# Side-chain replacements in a minibinder against a bacterial COQ10 START domain protein

The target is a bacterial coenzyme Q-binding protein COQ10 START domain-containing protein.

Target sequence: MHKTNSIIMQAPKMAIFETAANLELWPKILPHYRYIHYLDRSPNCNVVVMAAKRSGIPISWTSEQVIDAEKVEIRFHHLKAFTKGMRVVWTFHDTPGGIRVEIMHDLQFRMKFLAPIADMIIGGFFIHNIANKTLRCMKAYVEARANKVAA

Starting minibinder sequence: HEEEEEEEEEEEEEEELEDLKDHVRELARGLKKMAAEPGEPTPESRARARGQVSIFSALAKMLKSVAPEVAKELKDAVEELRKRYLQ

Co-folded model of the target and the binder:
């Protein structure tokens, strides 16, 4: 399973990167996130329980988060349960219209027979909607802050 | 050697299937909760339910051979949604 979501944000790249990396901010600015709970915390590598909802259906997962300031990337690796092994990468690209923020989800299932079932649930129903809403809400937040500074 | 590796692969596959069943049970509970939401159906909630009934009916059919009890739970939840929004 491989899914990519993207959006253009008209704000400074590093402001977007720092906002995306700061998971404590997520429940405050992303209404579909219920809570964030750190199990292990350091400046650039965290283990975190992330909890969201999709149309009233709660979902949570446990991830290792790596914040890579040199590459300007944020990477997640799911540590357990059905999505164990999923890799998530946030990338930030300069374009003439602003910063293209891209979220890639990649998961290889052990039982190939289950892959179509898993793709329907995870890729179609949850990832597409949660990732798109995250990008839309984060865009609104960072652009509003950029406009206030410019004003 | 190979027997130990084969046993570990079988345990991981069984765990993956059990994790899938748990995820589907959570999904079915979520669908039942949506079917119990108060208020009159709207064009938006009917469209949402139509899409959810379509995709999760197909999922229940796919699960029938590998997880029949969970497939039934999901099918029942889908029927509650259909009766609430599409009848």
């Amino acid at each position: 399973m491989h899914k990519t979501n993207s959006i253009i944000m008209q704000a400074p790249k590093m402001a977007i990167f720092e906002t995306a990396a700061n998971l404590e901010l997520w429940p405050k600015i992303l209404p579909h996130y219920r809570y964030i709970h750190y199990l292990d915390r350091s400046p650039n590598c965290n283990v975190v329980v992330m909890a969201a909802k999709r149309s009233g259906i709660p979902i949570s997962w446990t991830s290792e988060q790596v914040i890579d300031a040199e590459k300007v990337e944020i990477r997640f690796h799911h540590l357990k349960a059905f999505t164990k092994g999923m890799r998530v990468v946030w990338t930030f690209h300069d374009t003439p219209g602003g910063i293209r923020v891209e979220i890639m989800h990649d998961l290889q299932f052990r039982m190939k027979f289950l892959a179509p079932i898993a793709d329907m649930i995870i890729g179609g129903f949850f990832i597409h909607n949660i990732a798109n809403k995250t990008l839309r809400c984060m865009k609104a937040y960072v652009e509003a802050r950029a406009n206030k500074v410019a004003a | 050697h190979e027997e130990e590796e084969e046993e570990e692969e079988e345990e991981e596959e069984e765990e993956e299937l059990e994790d899938l069943k748990d995820h589907v049970r959570e999904l079915a509970r979520g669908l039942k909760k949506m079917a119990a939401e108060p208020g009159e159906p709207t064009p938006e909630s009917r469209a949402r339910a139509r899409g959810q009934v379509s995709i999760f009916s197909a999922l229940a059919k796919m699960l029938k051979s590998v997880a029949p009890e969970v497939a039934k739970e999901l099918k029942d939840a889908v029927e509650e949604l259909r009766k609430r929004y599409l009848q």

Every structure and binding outcome described here is predicted by computation, not measured.

## 1. Phe56→Val

Problem: In the parent sequence (the best design so far), Phe56 of the binder's second helix rests against target Phe125. What does Phe56→Val do?

Solution: Predicted binding is weaker, so the parent sequence stays. The mutant cannot be placed reliably on the target, but valine probably lacks the reach and broad face of the aromatic ring.

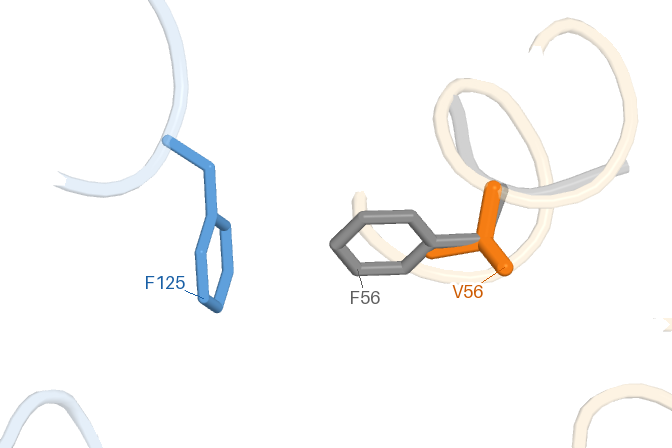
Phe56→Val overlaid on the earlier design's pose near Phe125, with the old side chain gray, the new one orange and target residues blue. These views use one predicted model apiece and draw its polar contacts as dashes; the description keeps to bonds found in a majority of the models.

## 2. Glu26→Asp

Problem: Glu26, in the binder's first helix, has no consistent contact with the target. Does Glu26→Asp matter?

Solution: Computed binding is essentially unchanged, and Glu26 stays. Aspartate makes no consistent contact either, so shortening this acid seems to have little bearing on the interface.

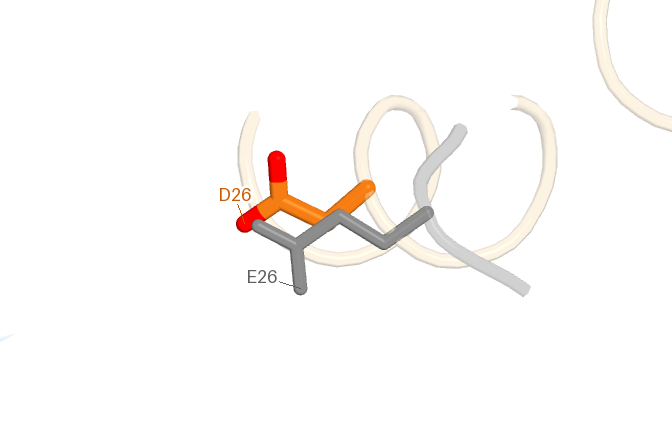
Glu26→Asp, with no target residue near enough to draw.

## 3. Met34→Ser

Problem: Met34, in the first helix, touches Ser55 in a target loop. How does Met34→Ser fare?

Solution: Predicted binding holds about level, and the replacement is not kept. Serine makes no lasting contact, and binder His23 loses its contact with target Ile121. Neither lost contact appears to contribute much.

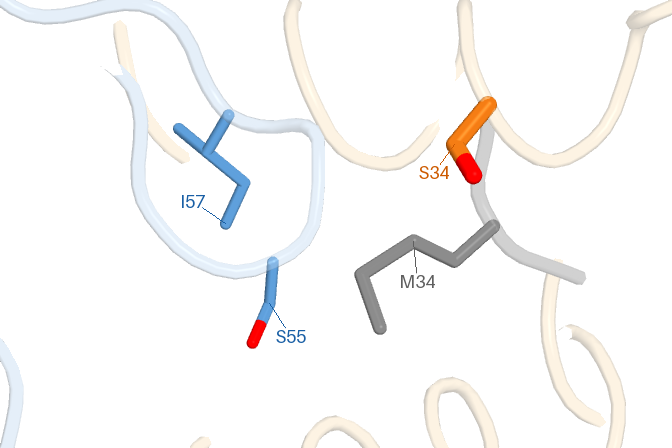
Met34→Ser beside target Ser55 and Ile57.

## 4. Leu63→Ile

Problem: Leu63, in the second helix, lies against Ile117 in a target helix. What follows from Leu63→Ile?

Solution: The mutant is expected to bind about as well as the parent sequence, which stays. Its pose is uncertain, although the two side chains' matching size and hydrophobicity could explain the tie.

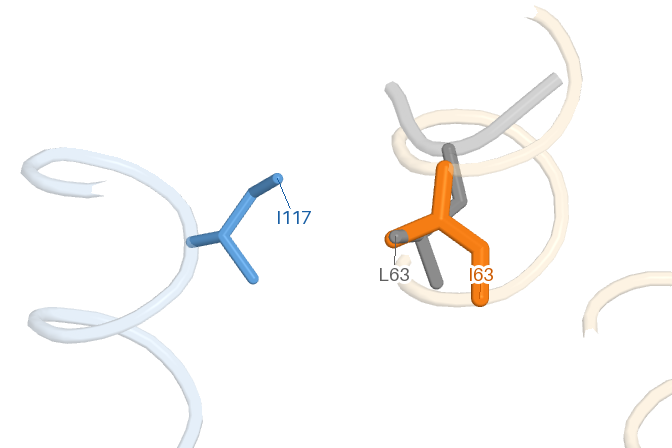
Leu63→Ile next to target Ile117.

## 5. Glu12→Asp

Problem: Glu12, in the first helix, meets Arg110 in a target loop. What is the effect of Glu12→Asp?

Solution: Computed binding hardly moves, so Glu12 remains. No dependable pose emerges, but aspartate preserves the negative charge, which may be enough near an arginine.

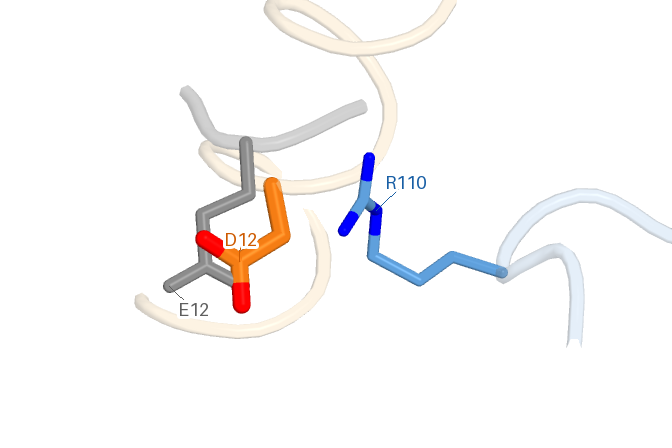
Glu12→Asp next to target Arg110.

## 6. Met62→Leu

Problem: Met62, in the second helix, covers target Pro116, Ile117 and Met120. How does Met62→Leu compare?

Solution: Predicted binding is much the same, and Met62 is retained. Leucine plausibly suits this nonpolar patch too, though the mutant's placement is too uncertain to show its contacts.

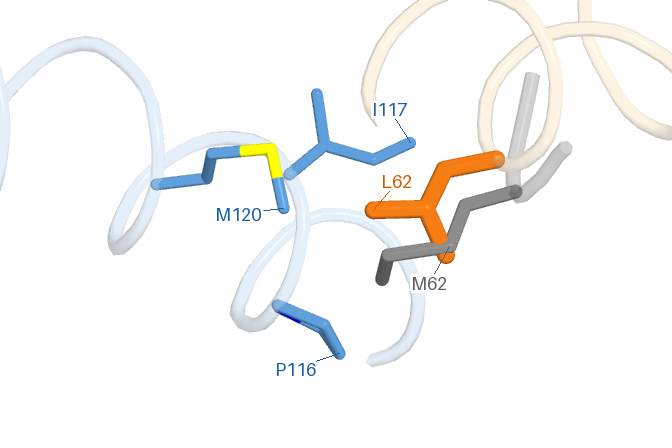
Met62→Leu with target Pro116, Ile117 and Met120.

## 7. Leu20→Met

Problem: Leu20, in the first helix, sits among target Phe82, Leu114 and Ile117. What happens with Leu20→Met?

Solution: The modelled interface is about as good as before, and Leu20 stays. Methionine keeps Phe82 and Leu114 but loses Ile117. Its flexible chain of similar size probably fills the hydrophobic space adequately.

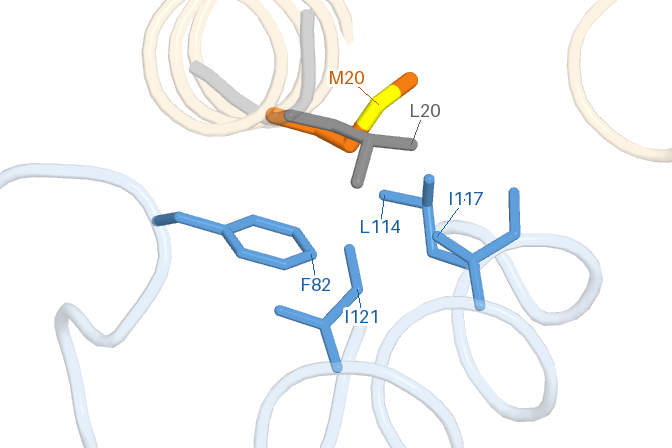
Leu20→Met among target Phe82, Leu114, Ile117 and Ile121.

## 8. Phe56→Ala

Problem: Binder Phe56 pairs with target Phe125. What does Phe56→Ala do?

Solution: Computed binding goes down, and the mutant is set aside. It has no reliable pose. Since valine also falls short here, the large ring likely supplies packing that small nonpolar side chains cannot.

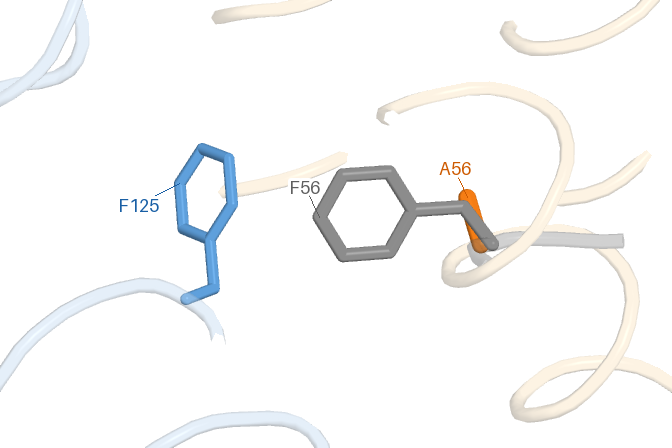
Phe56→Ala overlaid on the earlier design's pose, near target Phe125.

## 9. Arg48→His

Problem: Arg48, in the second helix, leans on target Ser55. How does Arg48→His fare?

Solution: The mutant is expected to be a weaker binder, so Arg48 stays. With no trustworthy pose, the cause is open. Histidine is shorter and mostly uncharged, and may not reach the loop.

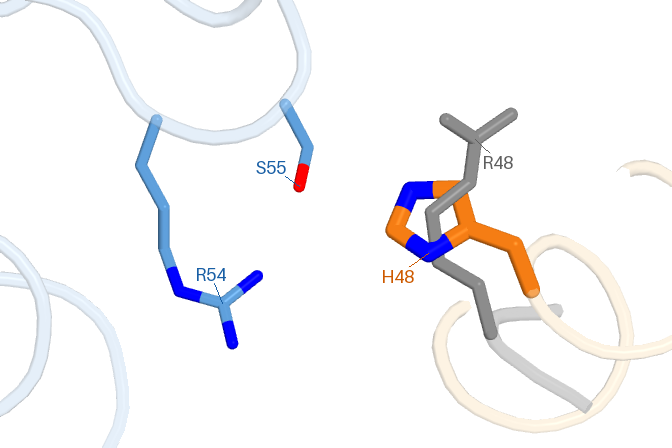
Arg48→His near target Arg54 and Ser55.

## 10. Glu13→Phe

Problem: Glu13, in the first helix, touches Met111 in a target loop. What comes of Glu13→Phe?

Solution: Predicted binding is weaker, and the replacement is dropped. The mutant's position on the target is unresolved. A bulky ring may fit poorly beside this loop, even with a hydrophobic methionine nearby.

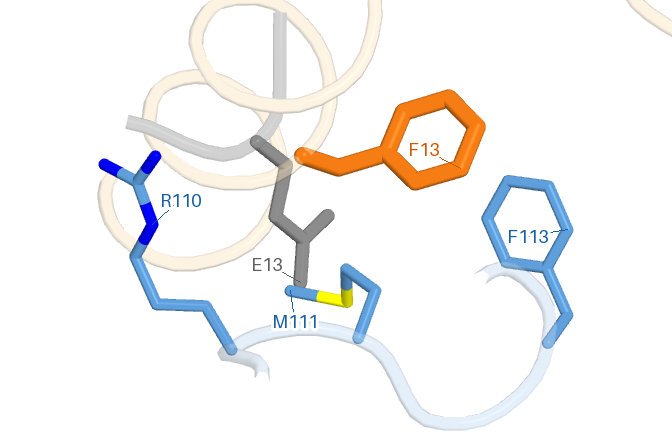
Glu13→Phe near target Arg110, Met111 and Phe113.

## 11. Leu20→Ile

Problem: Binder Leu20 contacts target Phe82, Leu114 and Ile117. What changes with Leu20→Ile?

Solution: Computed binding goes down, leaving the parent sequence in place. The pose is uncertain. Isoleucine branches next to the backbone, unlike leucine and the tolerated methionine, so its shape may suit this site or the helix less well.

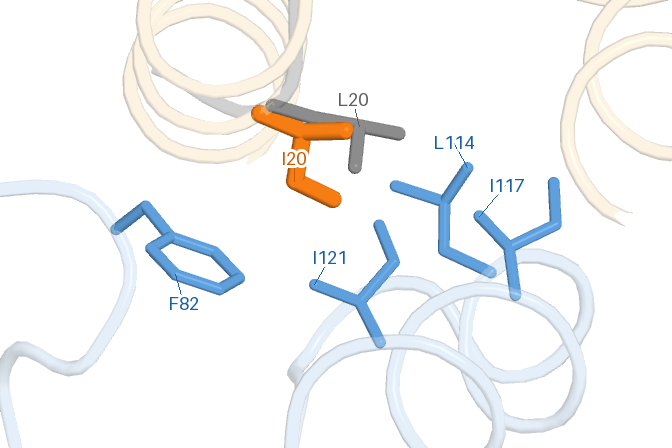
Leu20→Ile among target Phe82, Leu114, Ile117 and Ile121.

## 12. Gly30→Ala

Problem: Gly30, in the first helix, only grazes Ile57 on a target strand. What does Gly30→Ala do?

Solution: The modelled interface improves greatly, and this mutant becomes the parent sequence. Ala30 now packs against Ile57, as does binder Leu27, while binder Gln52 gains a hydrogen bond to target Ser55. The added methyl group probably fills a small gap, and alanine may also steady the helix, since it favors that conformation far more than glycine does.

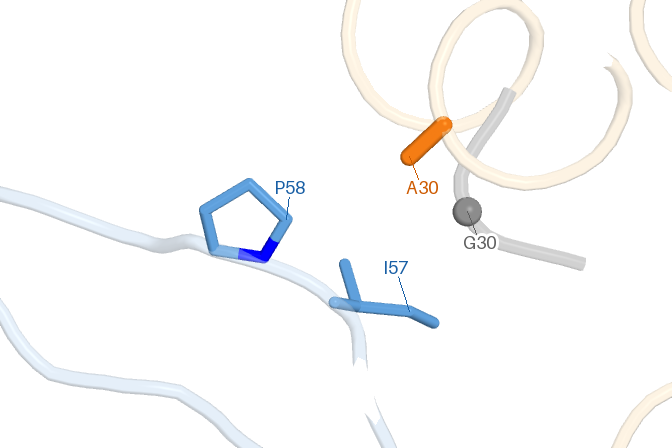
Gly30→Ala beside target Ile57 and Pro58.

## 13. Leu20→Trp

Problem: In the parent sequence, now carrying Ala30, Leu20 still contacts target Phe82, Leu114 and Ile117. How does Leu20→Trp compare?

Solution: Predicted binding is weaker, so Leu20 is retained. Tryptophan keeps Leu114 and Ile117 but trades Phe82 for Phe109. Binder His23 gains target Ala81 and Phe82 while binder Asp19 loses both. In the second helix, Ile55 gains target Ile121 and Leu59 loses target Met120. The rearrangement suggests that the ring is too large for a site that accepts leucine or methionine.

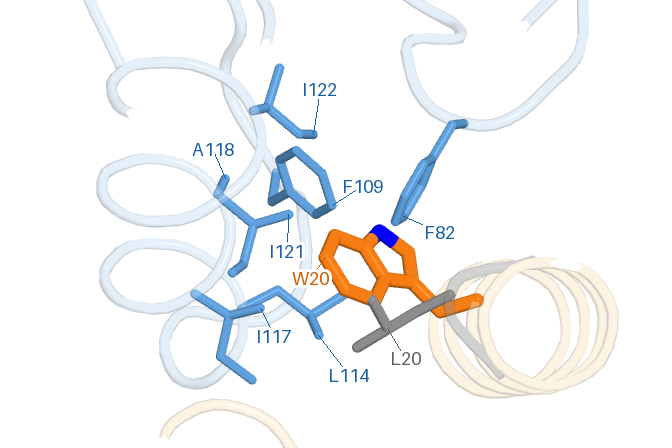
Leu20→Trp among target residues including Phe82, Phe109, Leu114 and Ile117.

## 14. Gln52→Asn

Problem: Gln52, in the second helix, hydrogen-bonds to target Ser55, including to its backbone. What follows from Gln52→Asn?

Solution: Computed binding goes up, and Asn52 joins Ala30 in the parent sequence. Asparagine keeps only the backbone hydrogen bond, and binder Leu27 loses target Ile57. These contacts do not explain the gain, though a shorter amide may give up less freedom on binding.

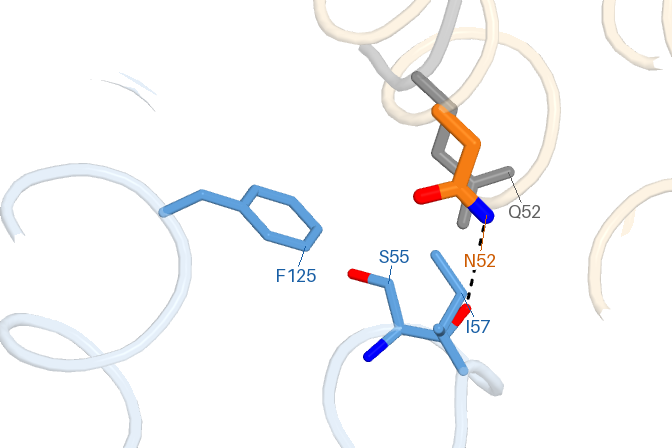
Gln52→Asn with target Ser55, Ile57 and Phe125.

## 15. Glu16→Asp

Problem: Glu16, in the first helix, lies against target Phe109, Arg110 and Leu114 and hydrogen-bonds to the backbone of Arg110 and Met111. What is the effect of Glu16→Asp?

Solution: The modelled interface deteriorates, and Glu16 stays. Aspartate touches Arg110 and Met111 and forms a salt bridge with Arg110, while binder Asn52 adds a hydrogen bond to target Ser55. However, Asp16 lacks glutamate's backbone bonds and its contacts with Phe109 and Leu114. It seems too short to anchor this loop, and the salt bridge does not compensate.

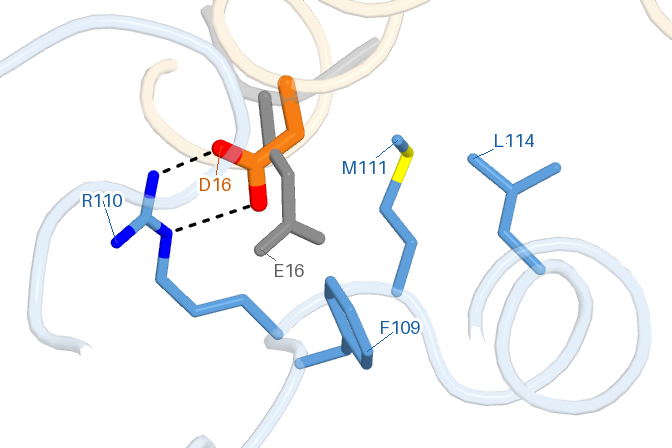
Glu16→Asp with target Phe109, Arg110, Met111 and Leu114.

## 16. Glu13→Asn

Problem: Binder Glu13 now touches both Arg110 and Met111 of the target. How does Glu13→Asn fare?

Solution: Predicted binding stays roughly level, and the replacement is not adopted. Asparagine keeps only Met111, and binder Arg48 picks up target Gly56. Given the result with phenylalanine, a modest polar side chain seems to suffice here, with or without charge.

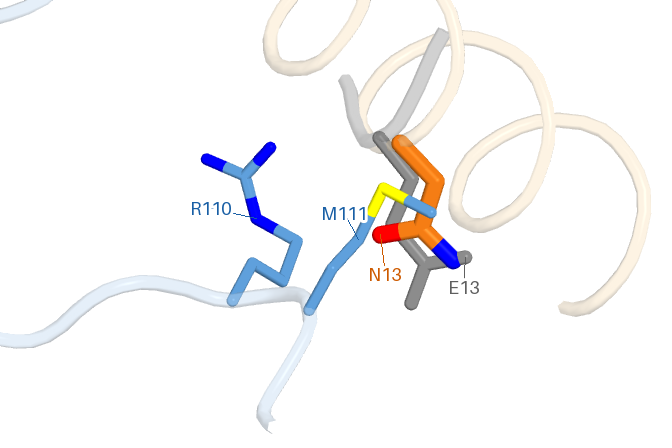
Glu13→Asn beside target Arg110 and Met111.

## 17. Ala58→His

Problem: Ala58, in the second helix, just brushes target Met120. Does Ala58→His make a difference?

Solution: Computed binding shows no clear shift, so Ala58 remains. Histidine does pack against Met120, but its partly polar ring may gain little from a nonpolar partner. An added contact need not help.

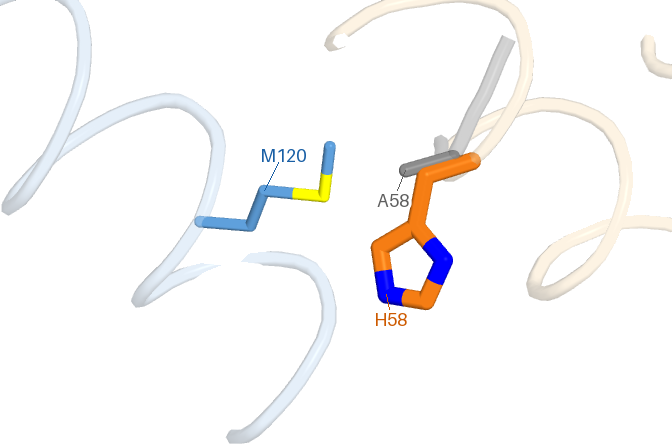
Ala58→His next to target Met120.

## 18. Glu16→Ile

Problem: Binder Glu16 holds the backbone of target Arg110 and Met111 and touches Phe109, Arg110 and Leu114. What happens with Glu16→Ile?

Solution: The mutant is expected to be a weaker binder and is not kept. Isoleucine contacts Phe82 and Met111, but its side chain cannot form hydrogen bonds. Binder Leu27 trades target Phe126 for Ile57, and binder Asp19 loses target Phe82. Binder Asn52 and Ile55 gain a hydrogen bond to target Ser55 and a contact with target Ile121, respectively. As with aspartate, losing the backbone bonds is the likely cost.

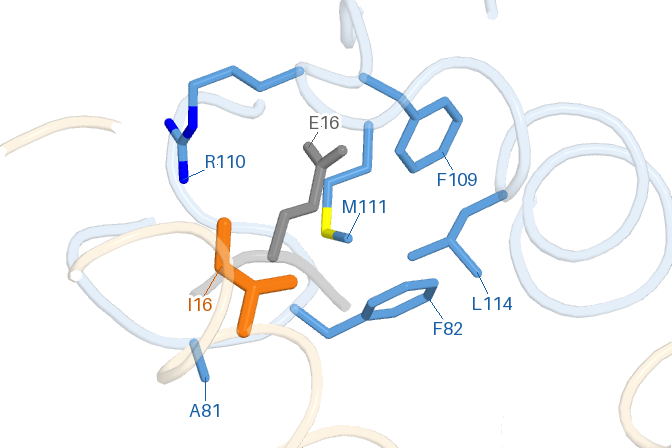
Glu16→Ile among target residues including Phe82, Arg110 and Met111.

## 19. His23→Met

Problem: His23, in the first helix, now rests against Phe82 in a target loop. What does His23→Met do?

Solution: Predicted binding is much stronger, and the replacement is carried forward. Methionine keeps the Phe82 contact. Binder Arg48 gains target Gly56, Asn52 adds a hydrogen bond to target Ser55, and binder Ile55 reaches target Ile121. Meanwhile, binder Leu20 and Leu63 lose target Leu114 and Ile117, respectively. A flexible nonpolar chain probably suits these hydrophobic surroundings better than a polar ring, although the contacts alone do not account for so large a gain.

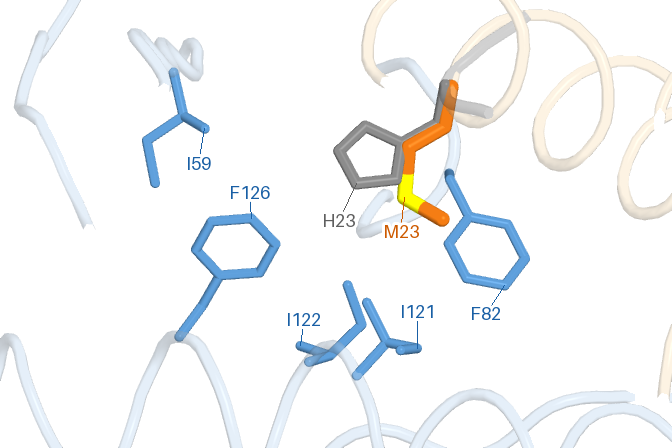
His23→Met among target Ile59, Phe82, Ile121, Ile122 and Phe126.

## What this target wants from a binder

The best design carries His23→Met + Gly30→Ala + Gln52→Asn. It is expected to be a far stronger binder than the starting design, and its interface is predicted with confidence.

Final sequence: HEEEEEEEEEEEEEEELEDLKDMVRELARALKKMAAEPGEPTPESRARARGNVSIFSALAKMLKSVAPEVAKELKDAVEELRKRYLQ

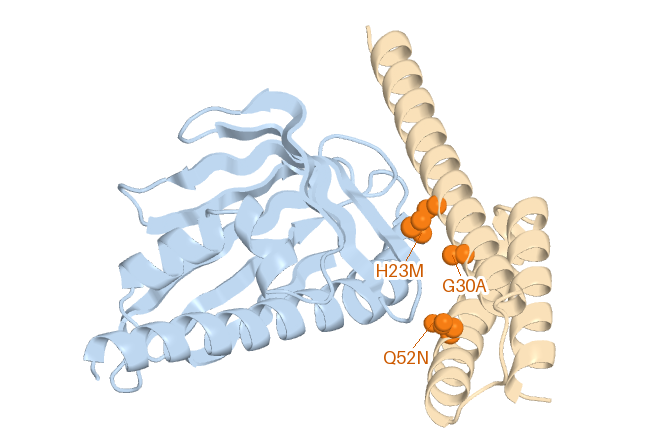
The final complex, with the target pale blue, the binder pale orange and the side chains that differ from the start as orange spheres.

The predictions favor a hydrophobic center with polar anchors at either end. In the binder's first helix, Leu20 and Met23 meet target Phe82, Leu20 also touches Ile117, and Leu27 meets Phe126. In the second, Ile55, Phe56, Ala58, Leu59, Met62 and Val66 cover the target's nonpolar surface from Phe113 to Phe125, with Phe56 also reaching target Ile57. The preferred side chains are a large aromatic at 56, leucine or methionine at 20, and methionine over histidine at 23. Alanine is favored over glycine at 30, even though its contact with Ile57 is not evident in the final model.

At one end, the predictions favor Glu16, which is long enough to hydrogen-bond to the backbone of target Arg110 and Met111, while binder Glu12 forms a salt bridge with Arg110. At the other, they favor Asn52 bonding to target Ser55, with Arg48 against the same loop.

They disfavor small side chains at binder position 56, isoleucine or tryptophan at 20, aspartate or isoleucine at 16, phenylalanine at 13 and histidine at 48. The single alternatives tried at 12, 26, 34, 58, 62 and 63 make little predicted difference.